Target, a PAAR domain-containing protein from Pseudomonadota: MPRRAYIMQFDKTTSGGLVLDGDPDMQALGRSFSYLYARVSCPACNTEGFIAPDGERPDDRMLDKQPALDGDICCCKCEPKPRVLASQDDMVVWTSTYASPLAFL

Starting design, an 89-residue minibinder: KKKLDSPFIKFFNNFAMLKFKIPKKKEKEAEEKLEKLLKDLGIEAVIETQPNPDGDTVTIIVFFKKSKKYSFFSIAYKIYKIIKKILKL

The two are predicted to dock like this:
Amino acid sequence: MPRRAYIMQFDKTTSGGLVLDGDPDMQALGRSFSYLYARVSCPACNTEGFIAPDGERPDDRMLDKQPALDGDICCCKCEPKPRVLASQDDMVVWTSTYASPLAFL
Amino acid sequence: KKKLDSPFIKFFNNFAMLKFKIPKKKEKEAEEKLEKLLKDLGIEAVIETQPNPDGDTVTIIVFFKKSKKYSFFSIAYKIYKIIKKILKL
């Protein structure tokens, strides 16, 4: 997945869960940005998970945390593990080596 | 020897994108402030502006590549804060 948007607090998972934690010092669009190892609810298996990294990502930092990205893993008791889904596409990173910005014009 | 000045070649590594919708009357101010920020930070970027169908707003799209000094998130957040100030949000 070459295009990955930043995850925000209260973004959903594929299993109906919600990202519970966000950094209150890093806010946009009326919500806080979230980060790796933030807590995630999971009603499908009734456990609390956390965000784990998956896939290609840039070496990126949000102060002392790493930003969570669209498609990251929700580590709860579900199998297969749910994925975290970004609710916004205004702030994204591009992980493809040959992606062209002209493709978005 | 192949020339490496195309936009595709410039962004063959990881890059970030930020887009935002602003009133057309604010376009010039936004472009000027963003160009100054990116220049002051030493960030290689491409700024593209597209008119929206409503005729009253434009979409500004900023593509910027990896910086040695600043993370993608920190650059995107600085851009967002400038735009928030212009829009008085």

The binder's first strand paired with target D90, V92, W94 and T97. Its second helix lay against a largely hydrophobic patch including target Y6, M26, F33 and M62, and began beside the target's P58–M62 loop. All structures and outcomes described here were computed, not measured.

## Variant 1

F8→Y altered a binder loop residue with no consistent target contact. It was predicted to destabilize the complex greatly, and the binder could not be placed reliably. The contacts did not explain why an added hydroxyl mattered, and the starting sequence remained the working design.

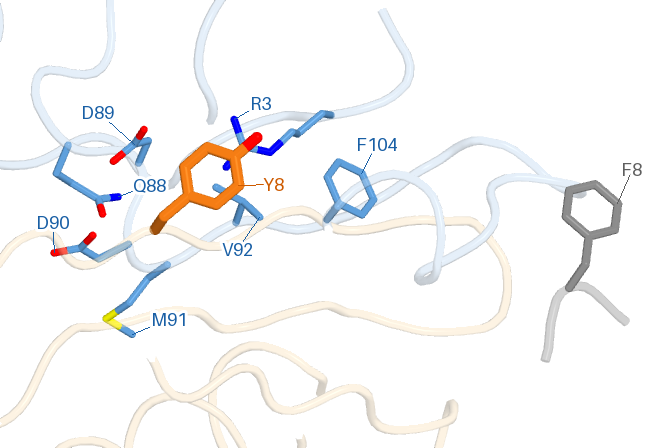
F8→Y overlaid on the earlier pose near target D89–V92, with the old side chain gray, the new one orange and target residues blue. Throughout, dashed lines are the polar contacts of just the one model drawn; some don't hold up in repeat predictions, and the text doesn't count them.

## Variant 2

Y77→M replaced a second-helix tyrosine that contacted target M26, Q27 and F33 and hydrogen-bonded to the Q27 backbone. The edit was predicted to stabilize the complex and was kept. The binder shifted, and M77 lay against target M26, F33 and M91, while binder F73 and A76 also gained M91. Flexible methionine probably fitted this hydrophobic patch well enough to offset the hydrogen bonds lost.

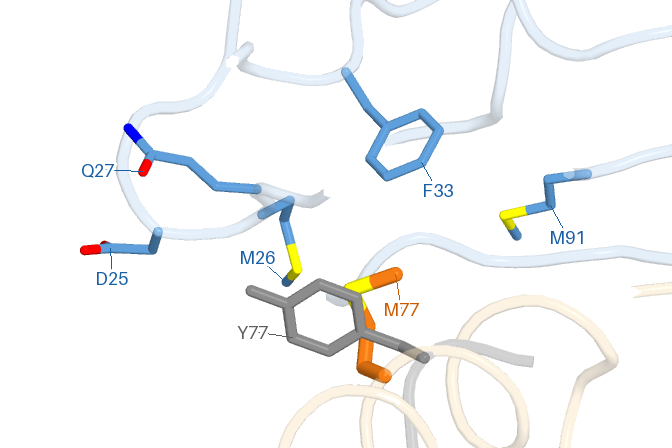
Y77→M beside target M26, Q27, F33 and M91.

## Variant 3

In L37→Y + F72→L, binder L37 had no lasting target contact, whereas F72 touched target P58 and V93 and made a backbone hydrogen bond to D60. Predicted to stabilize the complex, the pair entered the working design. L72 kept those contacts and Y37 made none. The pose shifted, restoring a hydrogen bond from binder Y80 to the target L29 backbone. Leucine may have seated the helix better, though neither edit was tested alone.

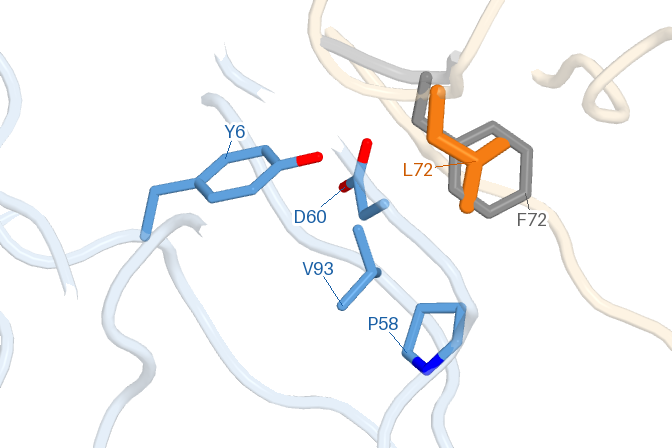
F72→L with target Y6, P58, D60 and V93.

## Variant 4

F8→R + L72→Y changed the binder's non-contacting loop residue and the leucine against target P58 and V93. This variant was predicted to destabilize the complex and was dropped. R8 made no steady contact. Y72 added contact with target D60, but binder N14 lost target P58, so the larger ring may have crowded that corner.

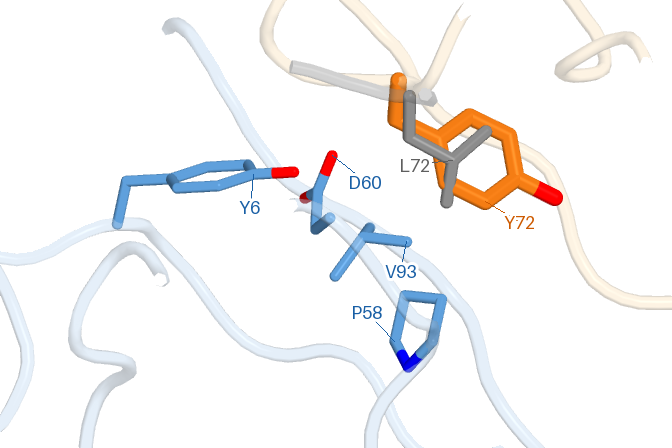
L72→Y with target Y6, P58, D60 and V93.

## Variant 5

F8→R + A76→M combined the same loop edit with replacement of a helix alanine that only grazed target M91. The pair was predicted to stabilize the complex, and both were carried forward. M76 reached target Y6 and M91, and binder Y80 gained M91. With R8 still making no contact, filling hydrophobic space at position 76 was the likelier, though unproven, explanation.

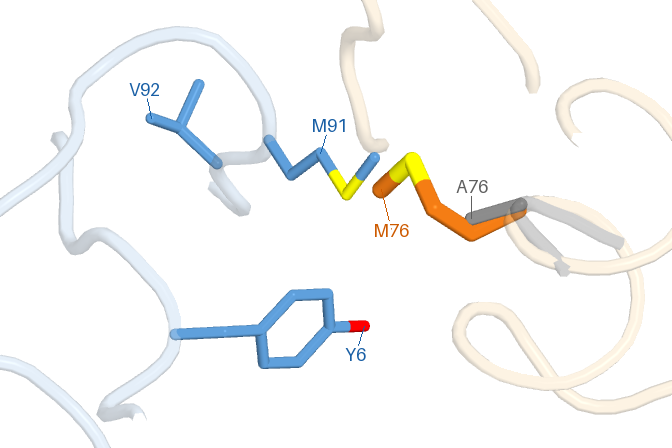
A76→M beside target Y6, M91 and V92.

## Variant 6

M17→Q + S74→Q replaced a strand methionine, backbone-paired with target V92 and resting on V92 and W94, and a serine that brushed target R61. The prediction was a strongly destabilized complex, and neither edit was kept. No dependable pose emerged. A polar amide may have suited the hydrophobic surface under position 17 poorly, but Q74 could also have contributed.

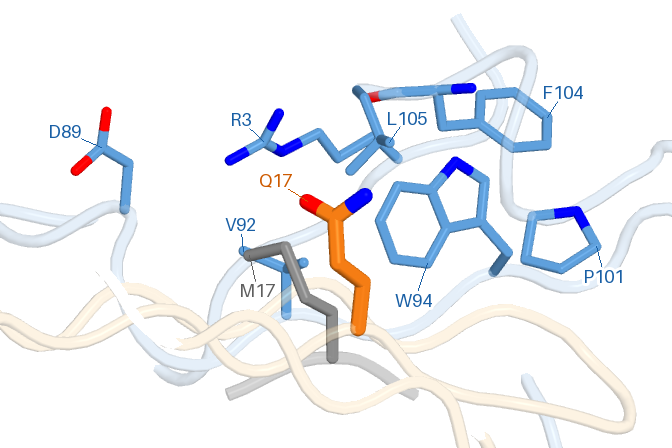
M17→Q overlaid on the earlier pose near target V92 and W94.

## Variant 7

In N14→E + K19→R, binder N14 touched target P58, while K19 held target D90 through a salt bridge and backbone pairing. Together the edits were predicted to destabilize the complex severely and were discarded. E14 only skimmed target W94. R19 formed salt bridges with target D89 and D90 but came close to target R3, suggesting repulsion between positive charges.

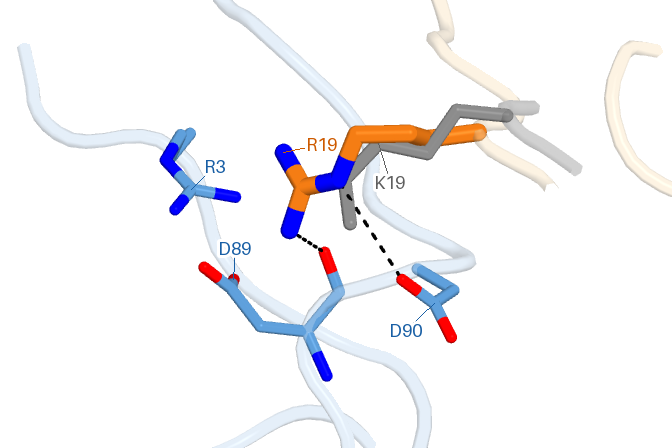
K19→R with target R3, D89 and D90.

## Variant 8

K19→R was next made alone, again replacing the lysine bound to target D90. It too was predicted to destabilize the complex greatly, leaving the working design unchanged. The binder's position was uncertain. This edit could therefore account for the previous result, and positive charge alone seemed insufficient here.

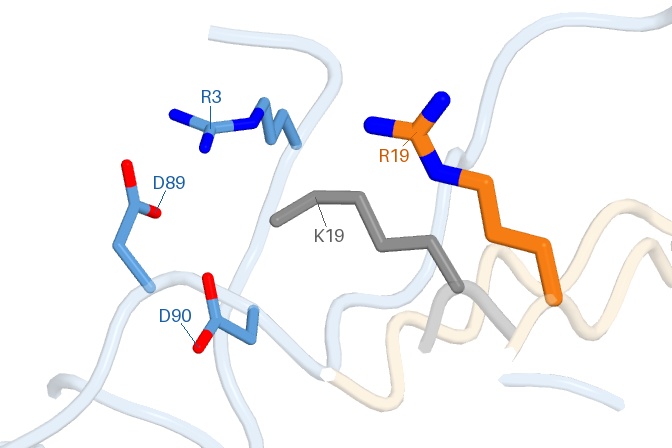
K19→R near target R3, D89 and D90.

## Variant 9

K19→R + M76→V changed that lysine and the methionine touching target Y6 and M91. The complex was predicted to be heavily destabilized, so the variant was set aside. No reliable pose was found. Valine has less reach and favors helices less, but its effect could not be separated from that of R19.

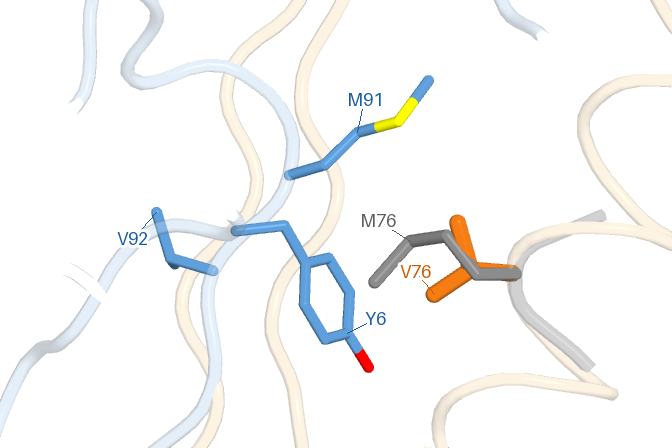
M76→V overlaid on the earlier pose near target Y6, M91 and V92.

## Variant 10

F12→G removed a binder loop ring that touched target P101. Predicted stability was essentially unchanged, and the working design retained F12. G12 formed a backbone hydrogen bond with target S96, which may have compensated for the lost packing.

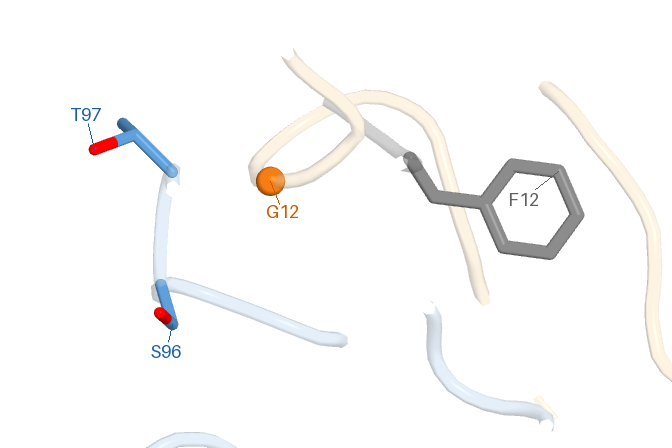
F12→G near target S96 and T97, with the old binder overlaid on the new pose.

## Variant 11

N14→E + L34→V altered the strand asparagine against target P58 and a first-helix leucine without steady target contact. The combination was predicted to stabilize the complex and became the working design. E14 kept target P58 and added D59, hydrogen-bonding to its backbone. Binder F12 and F15 both gained target S96, while V34 made no contact. Glutamate's longer reach plausibly helped, although the edits were not separated.

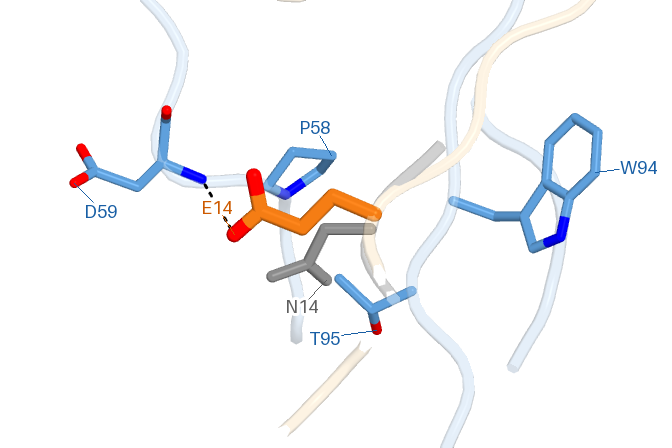
N14→E with target P58, D59, W94 and T95.

## Variant 12

K19→H replaced the lysine, now salt-bridged to both target D89 and D90. The edit was predicted to destabilize the complex sharply and was rejected. The binder had no well-defined placement. Shorter and mostly neutral, histidine probably could not sustain the salt bridges.

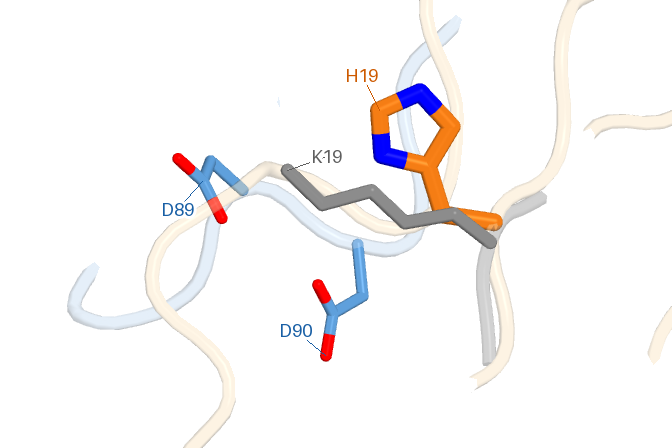
K19→H overlaid on the earlier pose beside target D89 and D90.

## Variant 13

In K65→W + M76→F, binder K65 hydrogen-bonded to the target A99 backbone, and M76 lay against target Y6 and M91. A large destabilization of the complex was predicted, and neither edit was adopted. The pose was unreliable. Either rigid ring might have fitted poorly where a flexible chain had been.

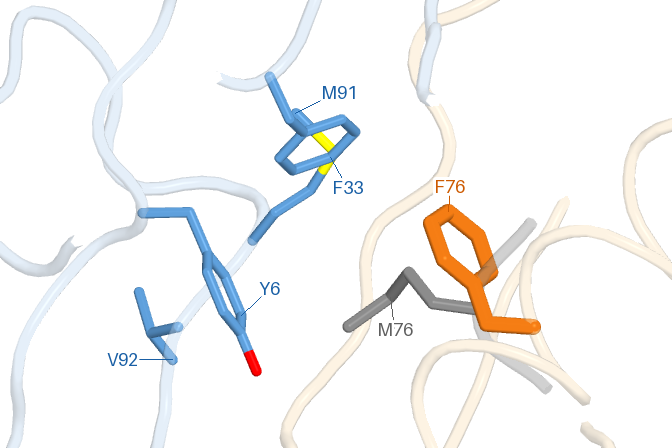
M76→F near target Y6, F33, M91 and V92.

## Variant 14

K19→I + K65→Y replaced the lysines engaging target D89 and D90 and the A99 backbone, respectively. This pair was predicted to destabilize the complex greatly and was dropped. No trustworthy pose was obtained. Isoleucine cannot form salt bridges, a likely cause, though Y65 may have shared responsibility.

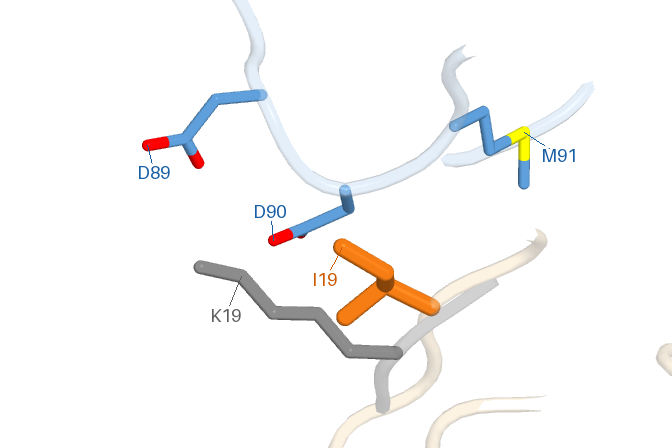
K19→I overlaid on the earlier pose near target D89, D90 and M91.

## Variant 15

E14→M + F73→Y changed the glutamate at target P58 and D59 and the ring nestled among target Y6, M26, F33 and M62. Predicted to destabilize the complex strongly, the variant was not kept. Y73 preserved those contacts, but M14 lost the target loop and only grazed W94. Binder F12 and N13 also lost their hold on target S96. Losing the glutamate's hydrogen bond may have loosened this end, although a hydroxyl in the hydrophobic patch could also have been costly.

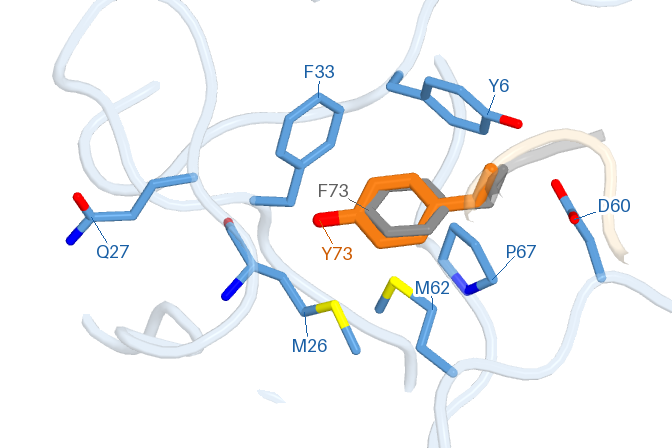
F73→Y among target Y6, M26, F33 and M62.

## Variant 16

M17→Q + E48→L replaced the methionine on target V92 and W94 and a glutamate that just reached target L105. The edits were predicted to destabilize the complex and were discarded. Q17 kept the backbone pairing and hydrogen-bonded to W94 but lost the hydrophobic packing, and L48 made no steady contact. Binder F12 and N13 again lost target S96. Both Q17 variants were consistent with a preference for a nonpolar side chain, though neither isolated it.

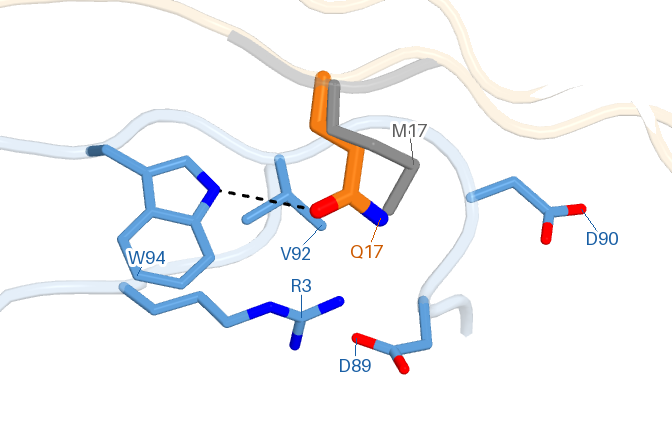
M17→Q with target R3, D89, D90, V92 and W94.

## The final design and the target's preferences

Variant 11 was the best overall, carrying F8→R + N14→E + L34→V + L37→Y + F72→L + A76→M + Y77→M. Its interface was modelled with confidence, and its complex was predicted to be far more stable than the starting one.

Final design: KKKLDSPRIKFFNEFAMLKFKIPKKKEKEAEEKVEKYLKDLGIEAVIETQPNPDGDTVTIIVFFKKSKKYSLFSIMMKIYKIIKKILKL

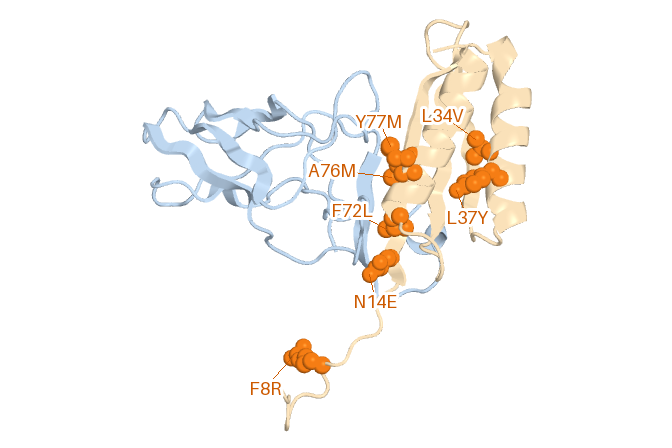
The whole final complex, with the target pale blue, the binder pale orange and side chains that differ from the start as orange spheres.

The predictions favored a binder strand paired along target D90–S96. On it, they favored lysine at position 19 for target D89 and D90, nonpolar F15 and M17 over target W94, and glutamate at position 14 reaching the target D59 backbone. The ring at binder position 12 appeared dispensable.

On the binder's second helix, they favored hydrophobic side chains of moderate size: L72 against target P58 and V93, F73 among target Y6, M26, F33 and M62, and flexible M76 and M77 around target M91, which binder Y80 also touched.

The clearest changes to avoid were arginine or histidine at binder position 19 and tyrosine at position 8. Evidence against M14, Q17, I19, aromatics at 65, tyrosine at 72 or 73, and valine or phenylalanine at 76 was weaker, coming only from paired edits.